# Fitting a nanobody to TonB

The surface this nanobody covered had a short helix, the loop leading into it, and a strand running out into the end of the chain. It offered a hydrophobic patch of tyrosine, leucine and isoleucine among acidic and basic side chains. The target was the energy transducer TonB from *Sphingorhabdus*.

Target sequence: MAMKPILYTGICAAMLCAAPCSASSAEGSGVASSVEAITADYPVRALREGRQGTVIVQVTVAPDGRPKSCLVSSSSGHADLDRAACTSAMRAGGFPPISAQAGERHYLRKAEFRIEE

Starting nanobody: QVQLVESVGGLVQPGDSLRLSCAASGPTFSDYNMAWFRQVPGKEREFVSHILTDDYTLYADSVEGRFTISRDSAKRTVYLQMNTLAPEDTAAYYCAAPRSVKSLVRSSRSFDSWGQGTLVTVSS

Modelled complex:
Amino acid sequence: MAMKPILYTGICAAMLCAAPCSASSAEGSGVASSVEAITADYPVRALREGRQGTVIVQVTVAPDGRPKSCLVSSSSGHADLDRAACTSAMRAGGFPPISAQAGERHYLRKAEFRIEE
Amino acid sequence: QVQLVESVGGLVQPGDSLRLSCAASGPTFSDYNMAWFRQVPGKEREFVSHILTDDYTLYADSVEGRFTISRDSAKRTVYLQMNTLAPEDTAAYYCAAPRSVKSLVRSSRSFDSWGQGTLVTVSS
Repeated sequence: MAMKPILYTGICAAMLCAAPCSASSAEGSGVASSVEAITADYPVRALREGRQGTVIVQVTVAPDGRPKSCLVSSSSGHADLDRAACTSAMRAGGFPPISAQAGERHYLRKAEFRIEE
Repeated sequence: QVQLVESVGGLVQPGDSLRLSCAASGPTFSDYNMAWFRQVPGKEREFVSHILTDDYTLYADSVEGRFTISRDSAKRTVYLQMNTLAPEDTAAYYCAAPRSVKSLVRSSRSFDSWGQGTLVTVSS
């Protein structure tokens, strides 16, 4: 007689959990635009020799807002620009204090070195 | 902290020349890169020229060959010699003095110390 296994058991949980949980990470189209831009100091020799490029750095910050370290996450291809990006990112600020229990934070910063208009 | 004061601008005819100066006060003038920007009302400030601490110079394409930036460190003054002026050169001219050249060399956002501005009008 009529077999009627009900297929509705997945209706409520599977659809809702997947969409909301990954929605914020699904906005990855703006990864480069979500990286905060900074103004870095242009190394004089790099400027005179026409070296240009974009550097993404990661700054590690203590809970009190002090910058502790900097790593180059994406190189411009030029060591002097990469160093200047980290030096400038460490100096730029924009690291508000938070609860000491929150631990260290990591911030991405983008420095665009451009001579042309 | 540097303070910047531009000379009086003027009203001139097409083809005329005009020299602007910008006097700087502050502890270490020789440590500053100096720049000129200009602004037409309703538009963003536009890069004109830059002179670095070692006297290396940069110009916007629209003024290269007609304008010359220079400075006299003893007088703590930067100059903009503007030759062959045309109506499109009409603007408020501002000098600026960053301690270092910034990564977007021609962007007004790279500069945080500005003069009051001086109006240059070229008759049309």

All structures and binding effects here were computed, so however believable, they remain unmeasured predictions. Residues are numbered sequentially along each chain, without an antibody numbering scheme.

The binder's CDR2 loop met the target helix at L47 and R48, while its CDR3 loop touched both the T39 to Y42 stretch and the E112 to E117 tail of the target. Each variant was made from, and compared with, the best nanobody so far, called the reference.

## L52F/S103I

Binder L52 rested against target L47. Binder S103 sat against target A40 and F113, hydrogen bonding to the backbone of A40, E112 and R114.

The pair was predicted to destabilize the complex severely. No reliable binding pose emerged, so there were no new contacts to read. Isoleucine may have been too bulky for the serine's place.

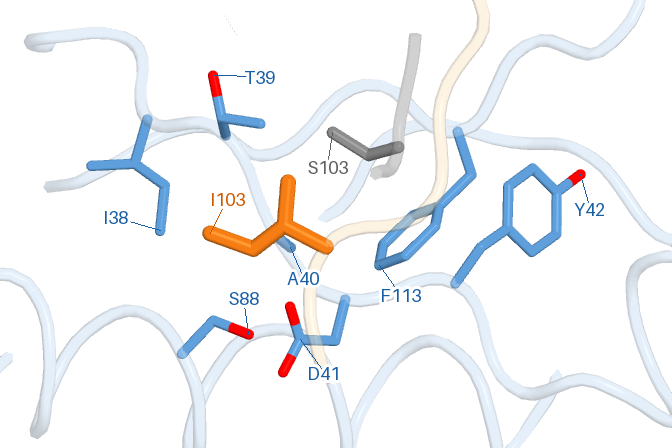
S103I overlaid on the reference pose near target A40 and F113, with the old side chain gray, the new one orange and target residues blue. Dashes in these pictures mark polar contacts in a single prediction; a bond that most other predictions lack is treated as absent in the text.

## D54S/L104I

Binder D54 formed a salt bridge with target R48, and L104 lay against target E112 and R114.

The predicted effect was strongly negative, and the binder's placement became uncertain. Serine cannot supply aspartate's charge, a plausible cost, though the isoleucine could also have contributed.

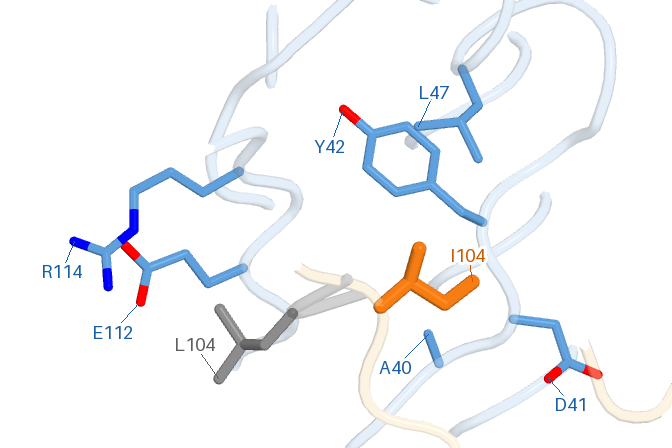
L104I with target residues including E112 and R114.

## S100A/L104W

This variant changed S100, which hydrogen bonded to target D41, along with the leucine beside target E112 and R114.

It was expected to hurt badly and gave no dependable pose. A rigid tryptophan may have suited those charged neighbors poorly, but its effect could not be separated from the lost hydroxyl.

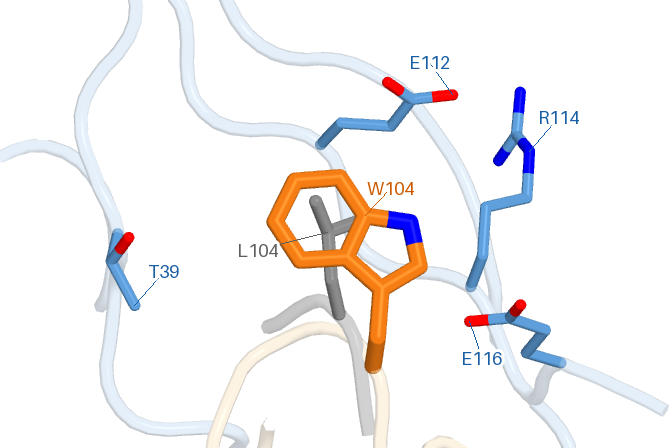
L104W beside target E112, R114 and E116.

## Y56G/V101L

Binder Y56 leaned on target R48. V101 touched target Y42 and shared a backbone hydrogen bond with it.

A large destabilization was predicted, with the interface unresolved. Glycine removed an aromatic surface and leucine lengthened a side chain close to the target, so either might have spoiled the fit.

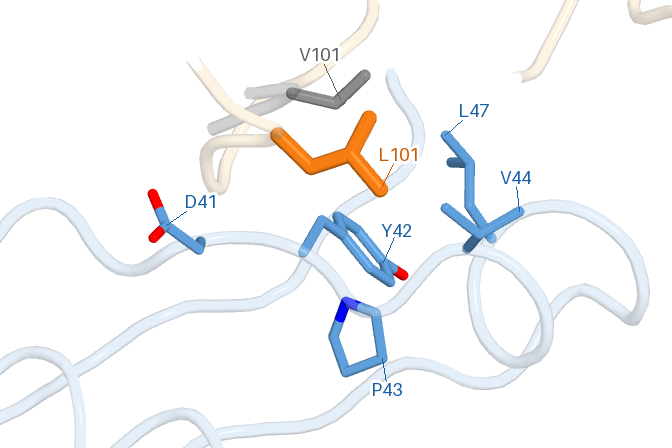
V101L near target Y42, V44 and L47.

## S100L/R106S

Binder S100 bonded to target D41. R106 lay along target I115 and E116, hydrogen bonded to the I115 backbone and paired its charge with E117.

Together the mutations were expected to hurt considerably. No trustworthy pose showed why, though serine probably lacked the reach to follow the target's tail as arginine had.

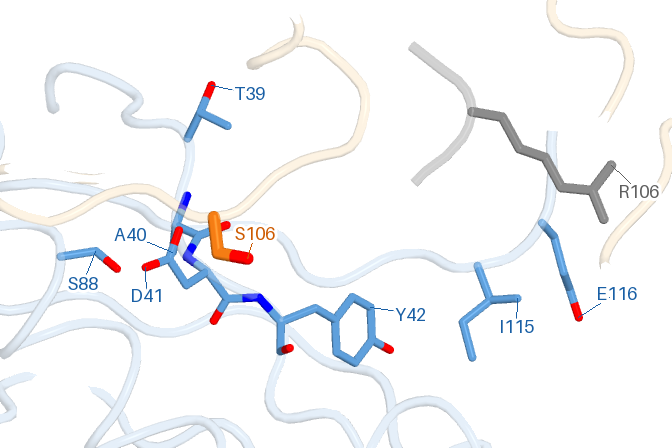
R106S overlaid on the reference pose, with target residues including I115 and E116.

## S103I/V105I

Binder S103 and V105 both made backbone hydrogen bonds with target R114, and the valine also nestled against target Y42 and L47.

The predicted effect was sharply negative, leaving no clear binding arrangement. Extra bulk may have held the backbones apart. Both variants containing S103I had now fared poorly, although neither tested it alone.

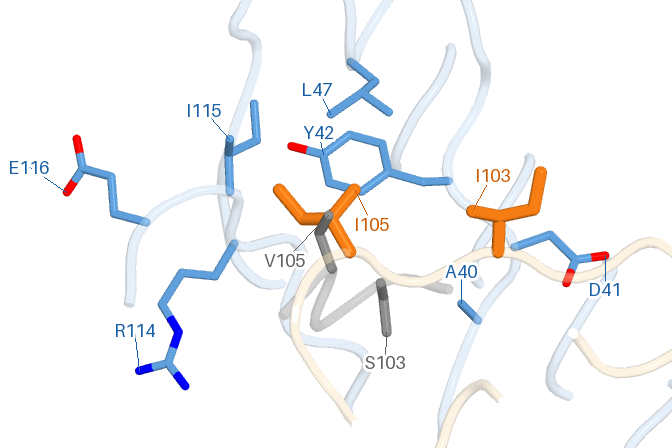
S103I/V105I overlaid on the reference pose near target Y42, L47 and R114.

## S103H/V105Q

Here histidine replaced the serine beside target A40 and F113, and glutamine replaced the valine on target Y42 and L47.

This combination was predicted to destabilize the complex greatly, and its contacts could not be assigned. Both newcomers can hydrogen bond, but that may not have compensated for their size or for putting an amide on a hydrophobic patch.

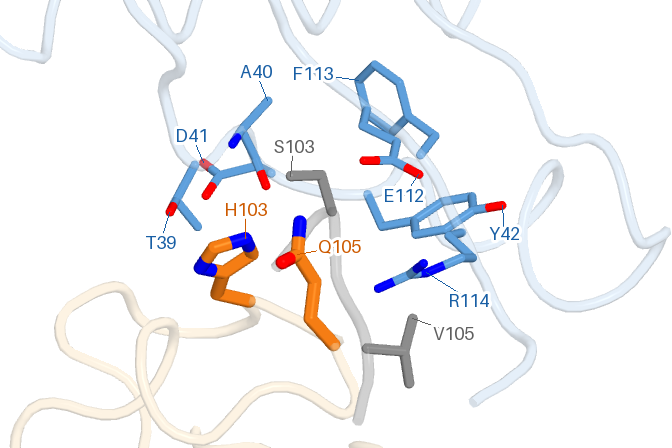
S103H/V105Q overlaid on the reference pose near target A40, Y42 and F113.

## L52F/V101T

Binder L52 and V101 supplied nonpolar contacts to target L47 and Y42, respectively.

Changing both was expected to do substantial harm, and no convincing pose was found. Threonine is shaped much like valine, so the likelier suspects were its polarity or the larger ring at position 52.

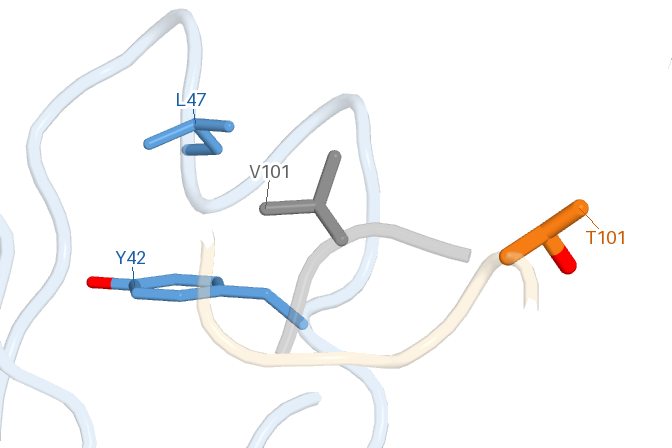
V101T overlaid on the reference pose beside target Y42 and L47.

## L52V/L104F

Two binder leucines changed, one touching target L47 and the other target E112 and R114.

The predicted effect was large and negative, without a settled pose. Valine may have fallen short of the helix, while phenylalanine offered no charge to complement its neighbors. The starting design remained the reference.

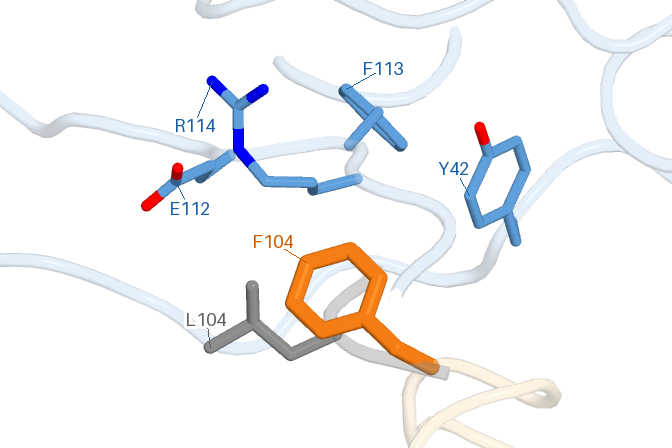
L104F with target Y42, E112, F113 and R114.

## L104R/S110N

Arginine replaced the leucine lying against target E112 and R114. Binder S110 had no consistent contact with the target.

The pair was predicted to stabilize the complex and became the reference. R104 formed a salt bridge with target E112 and a hydrogen bond to the backbone of target E117, while still lying against target R114 despite their shared positive charge. N110 only grazed target T39. The arginine's new polar contacts plausibly outweighed the repulsion, but neither mutation was tested alone.

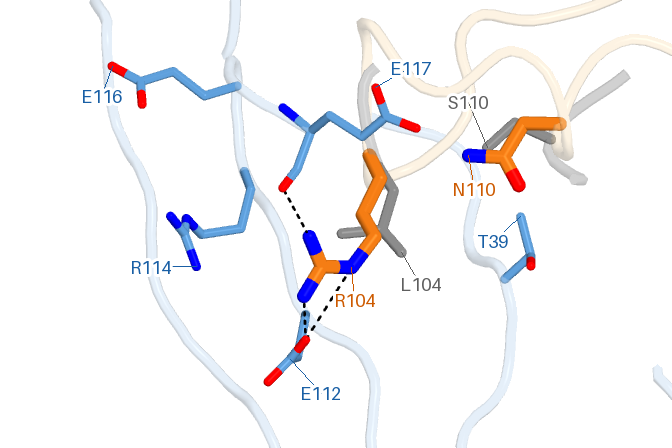
L104R/S110N with target T39, E112, R114 and E117.

## V105I/R106N

In the new reference, V105 touched target Y42, L47 and I115 and kept its backbone bond to R114. Binder R106 ran along target I115 and E116, bonding to the I115 backbone.

These mutations were expected to hurt severely, and the binder could not be placed reliably. Isoleucine may have crowded the patch, or asparagine may have been too short to cover the tail.

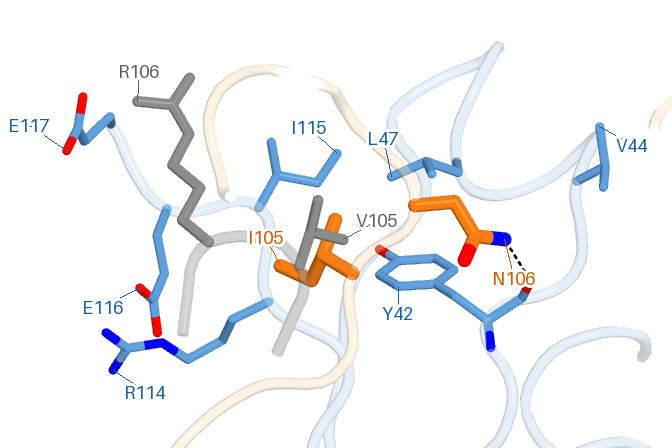
V105I/R106N near target Y42, L47, I115 and E116.

## V101S/V105A

Both binder valines contacted target Y42 and L47, with V105 also reaching target I115.

Shrinking them had a strongly negative predicted effect and left the pose undefined. Backbone hydrogen bonds remained chemically possible, which suggests that the valines' nonpolar surface mattered too.

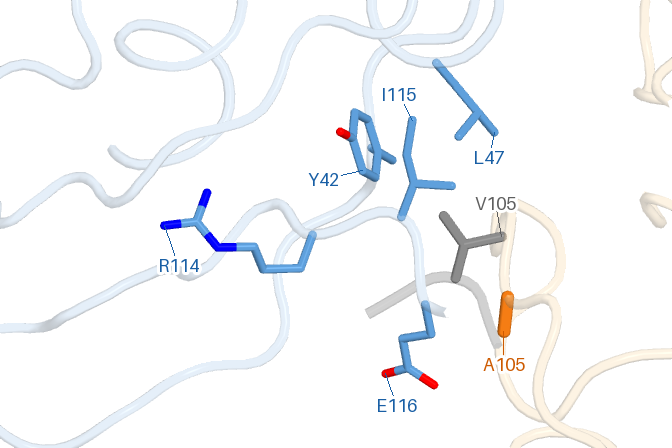
V105A among target Y42, L47 and I115.

## Y56F/S100D

Binder Y56 lay against target R48, and S100 hydrogen bonded to target D41.

The variant was predicted to destabilize the complex markedly, with no credible pose to inspect. Aspartate might have been repelled by target D41, though removing the tyrosine hydroxyl could also have mattered.

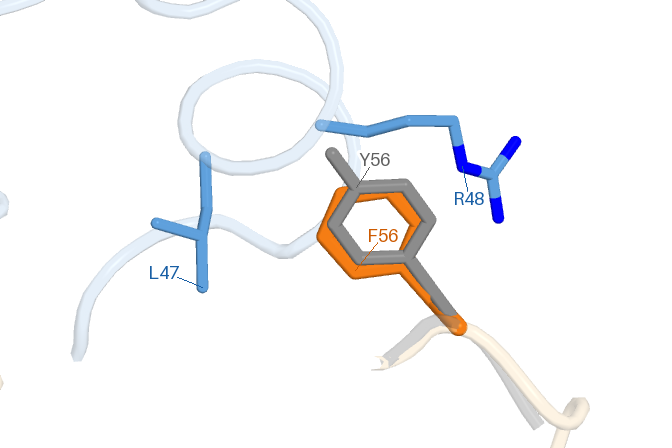
Y56F overlaid on the reference pose beside target L47 and R48.

## Y56L/L58Q

These CDR2 residues faced the target helix, Y56 at target R48 and L58 at target L47.

Replacing them was expected to hurt a great deal, and the new contacts were uncertain. Aromatic rings often lie favorably against arginine, so leucine may have been a poor substitute, while glutamine made a nonpolar contact site polar.

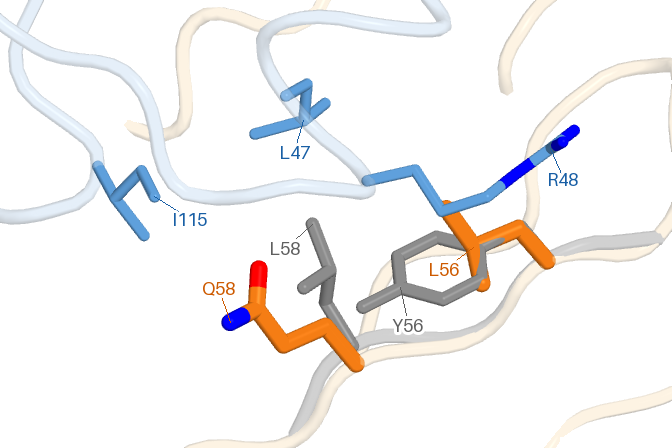
Y56L/L58Q overlaid on the reference pose near target L47, R48 and I115.

## S103Q/S107T

Binder S103 linked the target's loop at A40 to its backbone at E112 and R114. S107 merely brushed target E117.

The predicted effect was heavily negative, and no firm pose resulted. As with isoleucine and histidine, limited room at position 103 was a plausible explanation.

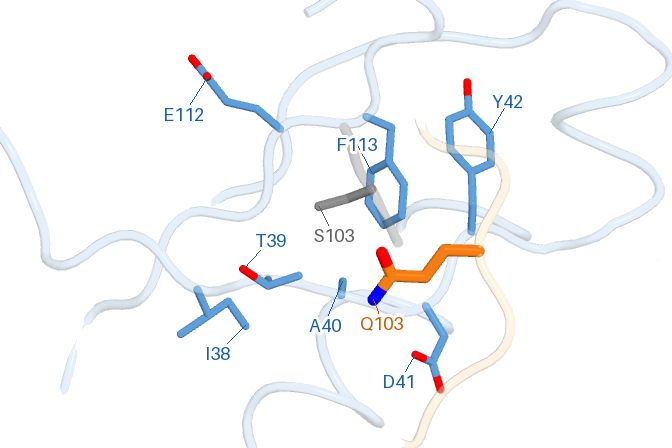
S103Q overlaid on the reference pose near target A40, E112 and F113.

## P98I/S108P

This variant removed one CDR3 proline and introduced another. Neither P98 nor S108 had maintained contact with the target.

It was predicted to stabilize the complex greatly and became the reference, retaining L104R/S110N. Neither new residue made a lasting target contact, and the binder lost the contact of L58 with target L47 and the hydrogen bond from S100 to target D41. The contacts did not explain the gain. Because proline restricts the backbone, relocating it may have favored a loop shape suited to binding.

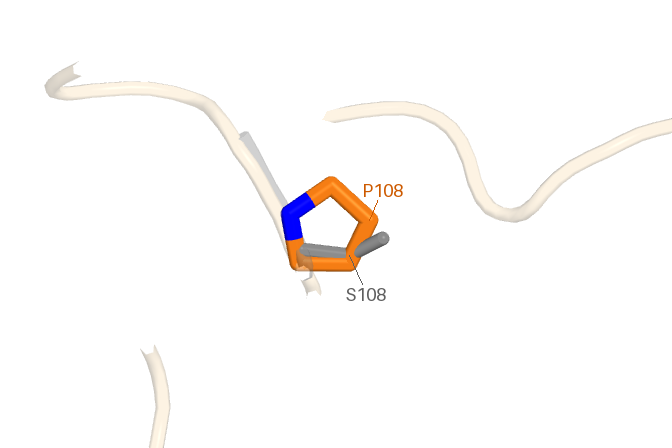
S108P, with no target residue near enough to be drawn.

## V101K/S103L

Binder V101 still touched target Y42 and L47, and S103 sat against target A40 and F113. Both hydrogen bonded to the target's backbone.

The pair was expected to hurt greatly, so the reference stood. No reliable pose was available, but a charge on the hydrophobic patch and bulk at position 103 were both plausible causes.

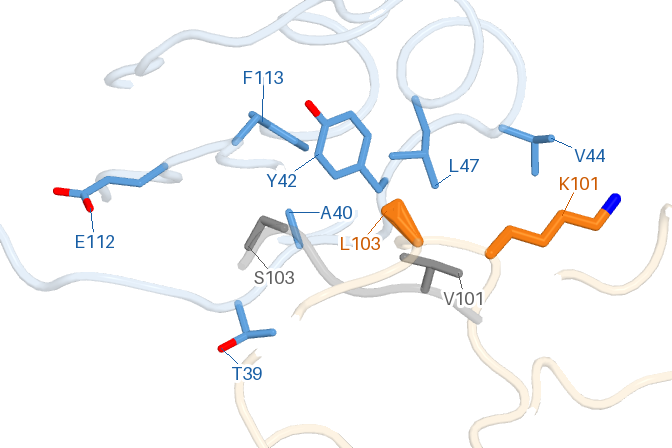
V101K/S103L overlaid on the reference pose near target A40, Y42, L47 and F113.

## The resulting design: P98I/L104R/S108P/S110N

The best design carried these four CDR3 mutations. Its complex was predicted to be far more favorable than the starting one, with moderate confidence in the modelled interface.

Final sequence: QVQLVESVGGLVQPGDSLRLSCAASGPTFSDYNMAWFRQVPGKEREFVSHILTDDYTLYADSVEGRFTISRDSAKRTVYLQMNTLAPEDTAAYYCAAIRSVKSRVRSPRNFDSWGQGTLVTVSS

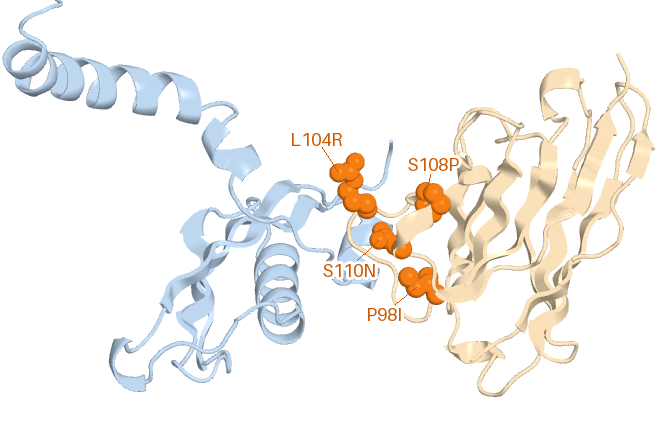
The whole final complex, with the target pale blue, the binder pale orange and the changed side chains as orange spheres.

## What this surface wants from a binder

The predictions favored a CDR3 whose backbone hydrogen bonded to the target's through binder positions 101, 103 and 105. The preferred side chains were compact: valines at 101 and 105 on the hydrophobic patch around target Y42, and a small serine at 103 against target A40 and F113.

Long, positive side chains accompanied that core. Binder K102 paired with target D41, R104 with target E112 and E117, and R106 followed target I115 and E116. In CDR2, the favored design kept leucines at 52 and 58 against target L47 and I115, with an aspartate at 54 and a tyrosine at 56 meeting target R48. Residues outside the contact surface mattered too, as I98 and P108 together showed.

Mutations always came in pairs, so individual preferences remain inferences. Within that limit, the predictions argued against enlarging binder position 103, changing the size or polarity of either valine, shortening R106, using a bulky aromatic at 104, or giving up the CDR2 contacts with target R48.